User: The target is aminopyrimidine aminohydrolase from Pseudomonadota.

Target sequence: MNSNENSLFGRLRTTAGENWTDFSCHPFVRGLGDGTLPKSCFRYYLVQDYLFLFQFARAYALAAYKAENLDELRHATTTISNIVDVEMALHIKYCARWGITKDAISTQQEDLATTAYTRFVLDCGHRGDLLDLATALTPCVAGYAEIGHTLACDSATLHEGNPYLSWIEMYASDEYQKVSGDSLAQLERLAQQRGGEARFETLSELFNQATRLETAFWDMGWNQQSL

Starting binder: MFFFFFRILRSLLADAEAARNDDDDDDDDGGGGGSAAMWEFYKLFRALIDDDDDDDAESYEEFARIVRRFYEENRDDLNSSQKNFILFFIR

Computed backbone of the complex, before any changes:
């Protein structure tokens, strides 16, 4: 995890304040760590995360359109290809591990939280430039890296017998931390190239809204608890 | 969000390939770094996820059985990161 407090991400995270804590320390997240999250909540989250992937690929199509050099373009097109050719199929296989059939996924409607989040990100990409879009995408990428790392290091985390341990280990992995770090380095380069200092207040608004939508996405899953 | 999962796999393959290229042909026993095994896993994994015929619980059980067998047959040739990645699917 990039912890440079002076970077654009560091400043955005600090300025988000309690919005970031509500997201990163949500009861859903605590339940992943201590193993108490009801499986029905996790399963619903997984189905909605699959539906999110389709829209996320479209967000990276906007990133490709807004790219101003080959490195930015290659990053975007590689990400689209990874999502549509591999990640969506892999996600179906992972859902099956949790007893979720392909038929159940294909009949599931987008939750309003999923729609709100994905359409906000797409709107940022439509209305703004690549820095705006990258800012809106950052809570997702960096937030999961922080959550995974924090849970892996937390002594309260249940290891033996935790059904969510593999989720935690994946996001805490050196490999995912590198993915997050590379994305934050790109955000920092975009900030330097596209006037990020002068734009900080508007970028902070985008970051905060995306962070609140992440919390709503956790709420969506968390609220599936039943008698 | 699992949409970065394939990037992790590609990173593990790139690291395995780099480690092989850096070694000075000290090869009395092949890949202590697990590069050959990880590449074989990638090929197996691609074949398994590209199969669209039966994406249900039975399909997952077959997928998990194949991955578990690969892990058991190759675990001495895999490093910790490679093991963690593969075990994610069969826990």
């Amino acid at each position: 995890m990039n912890s440079n407090e002076n970077s654009l991400f560091g400043r955005l995270r600090t300025t988000a304040g309690e919005n970031w804590t509500d997201f990163s320390c949500h009861p859903f997240v605590r339940g992943l760590g201590d193993g108490t999250l009801p499986k029905s909540c996790f399963r619903y989250y997984l189905v909605q995360d699959y539906l999110f992937l389709f829209q996320f690929a479209r967000a990276y199509a906007l990133a490709a359109y807004k790219a101003e050099n080959l490195d930015e373009l290659r990053h975007a097109t590689t990400t689209i290809s990874n999502i549509v050719d591999v990640e969506m199929a892999l996600h179906i296989k992972y859902c099956a591990r949790w007893g979720i059939t392909k038929d159940a996924i294909s009949t599931q409607q987008e939750d309003l939280a999923t729609t709100a989040y994905t359409r906000f990100v797409l709107d940022c990409g439509h209305r703004g430039d690549l820095l705006d879009l990258a800012t809106a995408l950052t809570p997702c990428v960096a937030g999961y890296a922080e959550i995974g790392h924090t849970l892996a290091c937390d002594s309260a985390t249940l290891h033996e017998g935790n059904p969510y341990l593999s989720w935690i280990e994946m996001y805490a992995s050196d490999e995912y931390q590198k993915v997050s770090g590379d994305s934050l380095a790109q955000l920092e380069r975009l900030a330097q190239q596209r006037g990020g200092e002068a734009r900080f207040e508007t970028l902070s608004e985008l970051f905060n809204q995306a962070t609140r939508l992440e919390t709503a996405f956790w709420d969506m899953g968390w609220n599936q608890q039943s008698l | 969000m699992f949409f970065f999962f394939f990037r992790i796999l590609r990173s593990l393959l790139a690291d395995a390939e780099a480690a092989r290229n850096d070694d000075d042909d000290d090869d009395d026993d092949g890949g202590g770094g697990g590069s050959a095994a990880m590449w074989e896993f990638y090929k197996l994994f691609r074949a398994l996820i590209d199969d669209d015929d039966d994406d249900d619980a039975e399909s997952y059980e077959e997928f998990a059985r194949i991955v578990r067998r690969f892990y058991e047959e190759n675990r001495d040739d895999l490093n910790s990161s490679q093991k963690n990645f593969i075990l994610f699917f069969i826990r």

Advisor: All structures and effects here are computed, not measured by experiment.

User: Claim: L12R and the starting binder, our first baseline, have about equal predicted binding. True or false?

Advisor: False; it is predicted to bind worse. Leu12, in the binder's first helix, rests against target Glu175. Arginine could pair with that acid, but the mutant has no reliable pose, so the cause is unclear.

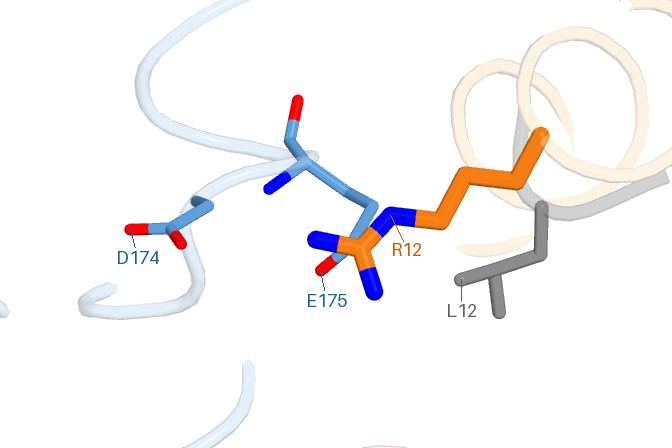
L12R laid onto the baseline pose near target Asp174 and Glu175, with the old side chain gray, the new orange and the target blue. Only one of the repeated predictions is pictured each time, with dashes for its possible hydrogen bonds; a bond that most other predictions lack is treated as absent in the text.

User: Is M1P+F2M predicted to bind less well than the baseline?

Advisor: No, about as well, and the baseline stays. In the binder's N-terminal loop, Pro1 gives up Met1's backbone hydrogen bonds but reaches target Tyr117, Glu214 and Phe217. Met2 largely keeps Phe2's neighbors.

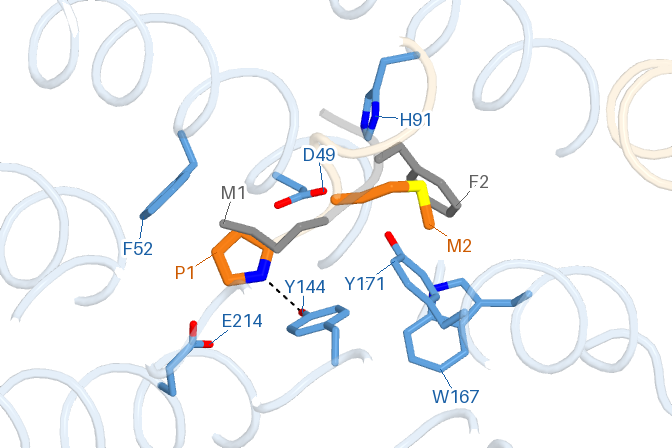
M1P+F2M with target Asp49, Phe52 and Trp167.

User: True or false: M1P+F5I strengthens predicted binding.

Advisor: True, and it becomes the baseline. Pro1 again nestles among target aromatics. Ile5, in the first helix, loses Phe5's contact with target Met170 but keeps Leu90 and the backbone hydrogen bond to Glu87, which binder Phe4 now also bonds to. Neither replacement is tested alone.

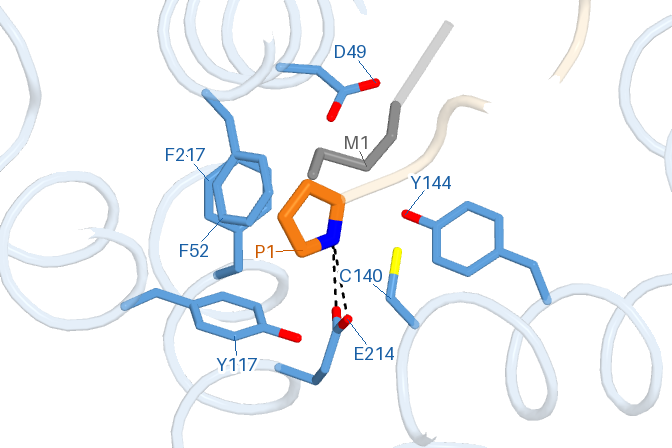
M1P, with the old binder laid onto the new pose, near target Phe52, Tyr117 and Phe217.

User: Does F6I give the target a stronger predicted partner?

Advisor: No, a weaker one. Binder Phe6, in the first helix, lies across target Thr79, Asn82, Val86 and Glu87. Isoleucine misses Thr79, and may cover this surface less well than a ring.

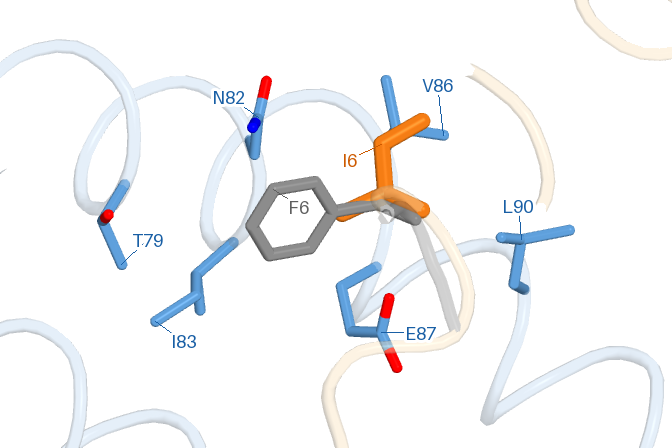
F6I with target Thr79, Asn82 and Val86.

User: How does F2Y+Y60R+F88V affect modelled recognition?

Advisor: It suffers greatly, with no dependable pose. Binder Phe2 meets target Tyr45, His91 and Tyr171; binder Tyr60, in the third helix, meets Ala96 and Arg97; and Phe88, in the fourth, meets Tyr94, Ser166 and Met170. Any of these replacements could be responsible.

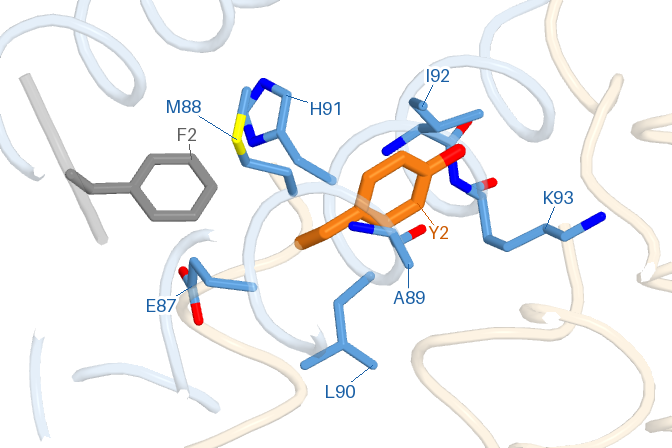
F2Y laid onto the baseline pose near target Glu87 and His91.

User: Is F88L predicted to bind more tightly?

Advisor: No, far less tightly, and its placement is uncertain. Leucine is hydrophobic too, so the patch at target Tyr94 and Met170 probably needs phenylalanine's broad ring.

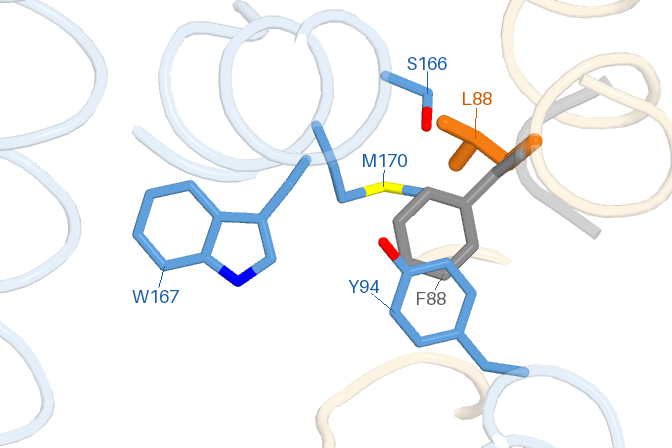
F88L laid onto the baseline pose near target Tyr94 and Met170.

User: Claim: P1I+F45Y matches the baseline in predicted binding. True or false?

Advisor: False; it fares far worse, without a trustworthy pose. Isoleucine may not fit Pro1's aromatic pocket, or a hydroxyl may disturb second-helix Phe45's contact with target Leu90 and Lys93.

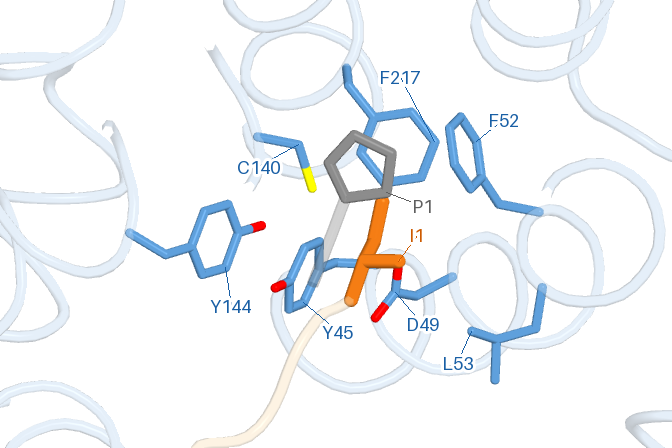
P1I laid onto the baseline pose near target Phe52 and Phe217.

User: Is P1K+F2Y+R10K expected to bind less well?

Advisor: Yes, less well. Lys1 gains a salt bridge to target Glu214, but Tyr2 shifts to Leu53 and Phe56, losing the backbone hydrogen bond to Asp49. That shift, or burying a charge, may outweigh the bridge. Binder position 10 only grazes target Asn82 either way.

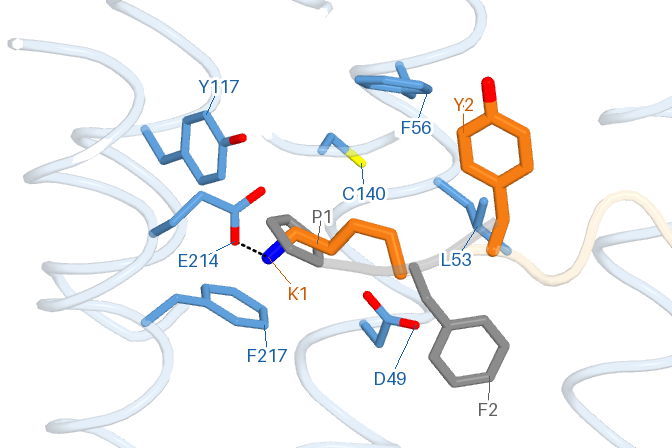
F2Y and P1K with target Asp49, Phe56 and Glu214.

User: True or false: F2M alone strengthens predicted binding.

Advisor: True, so it joins the baseline. Met2 keeps the backbone hydrogen bond to target Asp49 and adds contacts with Tyr94 and Trp167. A flexible side chain probably follows this aromatic pocket better than a rigid ring.

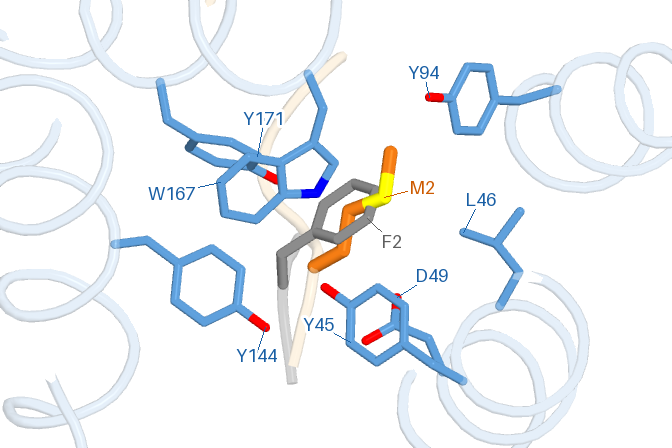
F2M with target Asp49, Tyr94 and Trp167.

User: Does R7K+F85S make a stronger predicted partner?

Advisor: No, a far weaker one with no convincing pose. Binder Arg7 hydrogen-bonds to target Thr79, and fourth-helix Phe85 covers target Met170. Serine cannot offer that hydrophobic cover, though the lysine may also contribute.

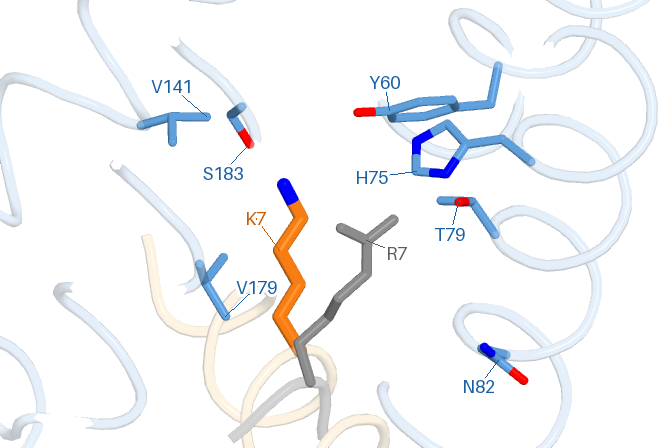
R7K near target Thr79 and Val179.

User: What does I8M do to modelled recognition?

Advisor: It suffers badly. Like Ile8 in the binder's first helix, methionine touches target Met170, Glu175 and Tyr176, so the contacts don't explain the drop.

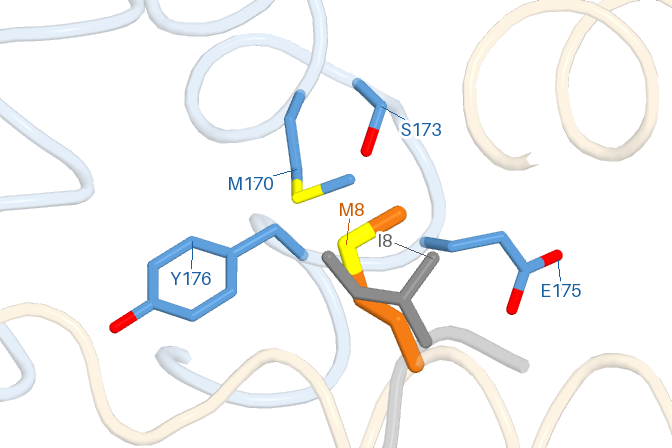
I8M with target Met170, Glu175 and Tyr176.

User: Is F6Y+R7Q+D15K predicted to bind more tightly?

Advisor: Yes, more tightly, and all three carry forward. Tyr6 keeps a ring on target Asn82 and Val86, while Gln7 loses the Thr79 hydrogen bond but still touches Val179. Lys15, further along the first helix, turns Asp15's repulsion from target Glu175 into a salt bridge. That is a plausible cause, though it is not isolated.

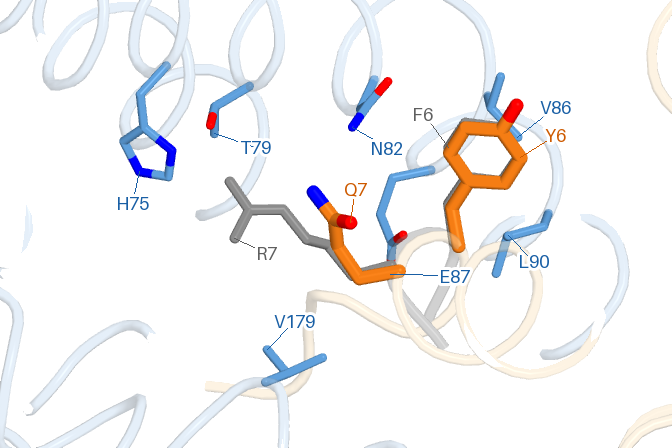
F6Y and R7Q with target Asn82, Val86 and Val179.

User: Claim: L48M and the baseline are predicted to bind about equally. True or false?

Advisor: False; the mutant does worse. Leu48, in the binder's second helix, only brushes target Lys93, and methionine makes no consistent contact. Binder Phe88 loses a backbone hydrogen bond to target Arg97, so the effect may be indirect.

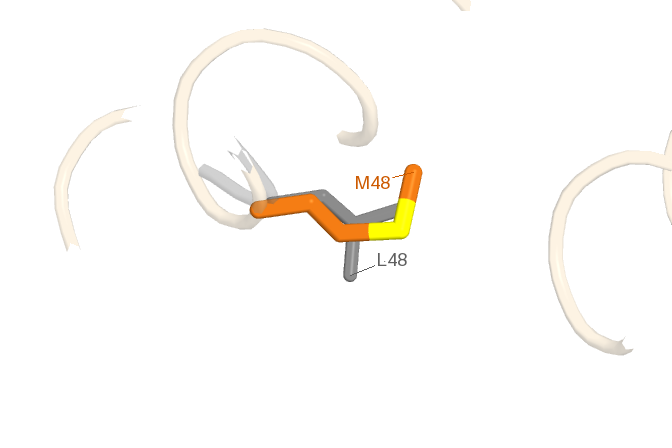
L48M, with no target residue close enough to draw.

User: On this baseline, is I8M expected to bind less well?

Advisor: Yes, far less well again. Met8 keeps the same neighbors, but binder Pro1 loses target Tyr117 and Phe217. Two large drops suggest that isoleucine's compact, branched shape matters here.

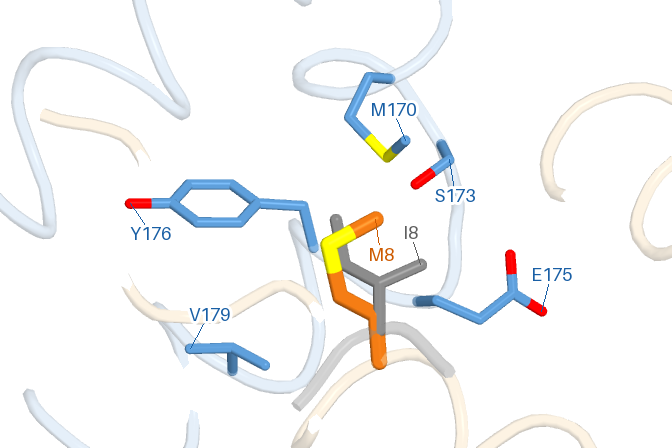
I8M with target Met170, Tyr176 and Val179.

User: True or false: F3V+Y60Q strengthens predicted binding.

Advisor: True, and this is the new baseline. Val3, in the N-terminal loop, loses target Val141 but keeps Phe56 and Cys140, while binder Phe4 gains target Tyr60. Binder Gln60 trades contact with target Arg97 for a hydrogen bond to Lys93. A roomier loop or the new polar bond could explain the gain.

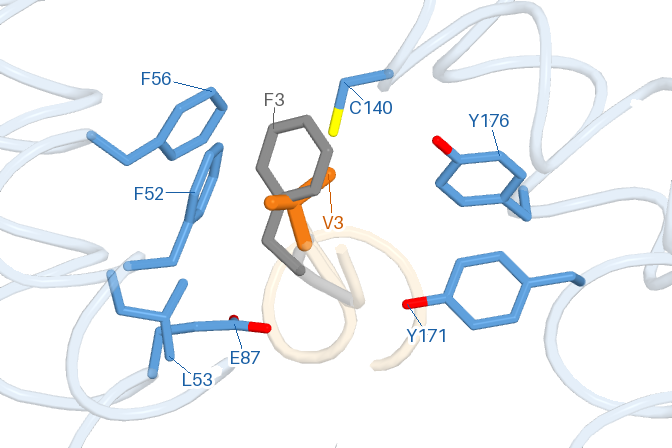
F3V with target Phe56, Cys140 and Tyr171.

User: Does D55Y+I90E give a stronger predicted partner?

Advisor: No, a much weaker one that finds no reliable pose. Asp55, in a binder loop, forms salt bridges with target Lys93 and Lys102, which tyrosine cannot do. Binder Ile90 only skims target Arg97, but a charge there could also unsettle the fourth helix.

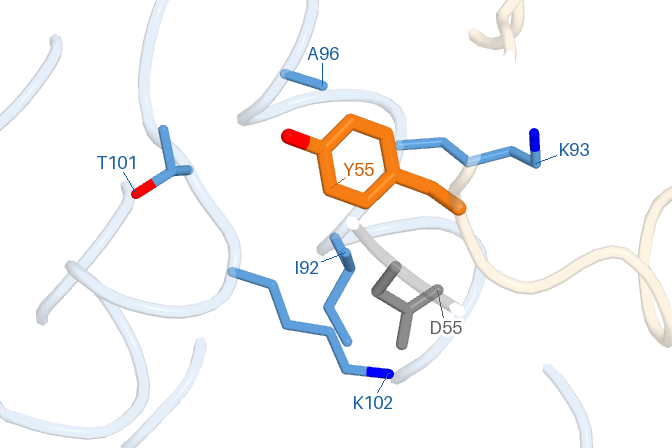
D55Y near target Lys93 and Lys102.

User: How does Y6L affect modelled recognition?

Advisor: It suffers sharply. Leu6 still touches target Asn82 and Val86 and bonds to Glu87 through its backbone, so its own contacts leave the loss unexplained. Together with F6I, it suggests a preference for an aromatic ring.

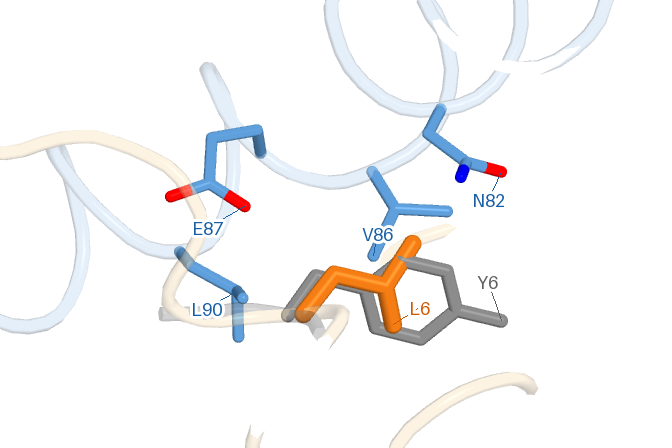
Y6L with target Asn82, Val86 and Glu87.

User: Which design is best overall, and what does this target want?

Advisor: The best carries M1P+F2M+F3V+F5I+F6Y+R7Q+D15K+Y60Q. It has a confidently modelled interface and is predicted to bind far better than the start.

Final binder: PMVFIYQILRSLLAKAEAARNDDDDDDDDGGGGGSAAMWEFYKLFRALIDDDDDDDAESQEEFARIVRRFYEENRDDLNSSQKNFILFFIR

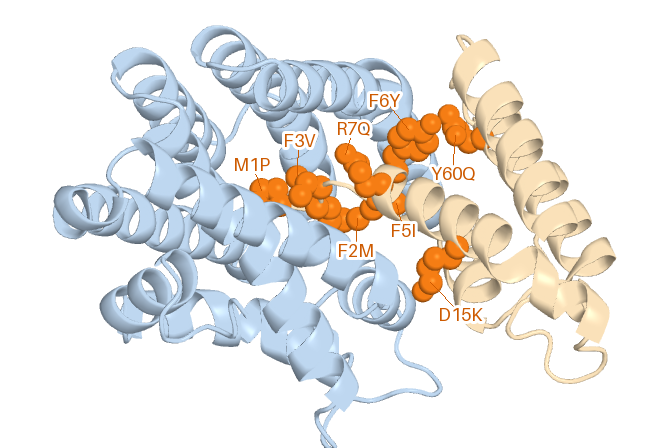
The final complex, with the target pale blue, the binder pale orange and the changed side chains as orange spheres.

The predictions favor a hydrophobic N-terminus tucked among the target's aromatics: Pro1 by target Phe52, Tyr117 and Phe217, flexible Met2 by Tyr94 and Trp167, then Val3, Phe4 and Ile5. Backbone hydrogen bonds to target Asp49, Tyr171 and Glu87 anchor this stretch. Single replacements support an aromatic at binder position 6, branched Ile8 and aromatic Phe88 beside target Met170, and keeping Leu12 and Leu48.

Less certainly, since they change only in combinations, the predictions favor complementary polar groups: binder Lys15 facing target Glu175, Asp55 facing Lys93 and Lys102, and Gln60 bonding to Lys93. They disfavor aliphatic side chains at binder positions 6 and 88, methionine at 8 or 48, and arginine at 12. Both mutants with Tyr2 also fare worse, though it is never tested alone.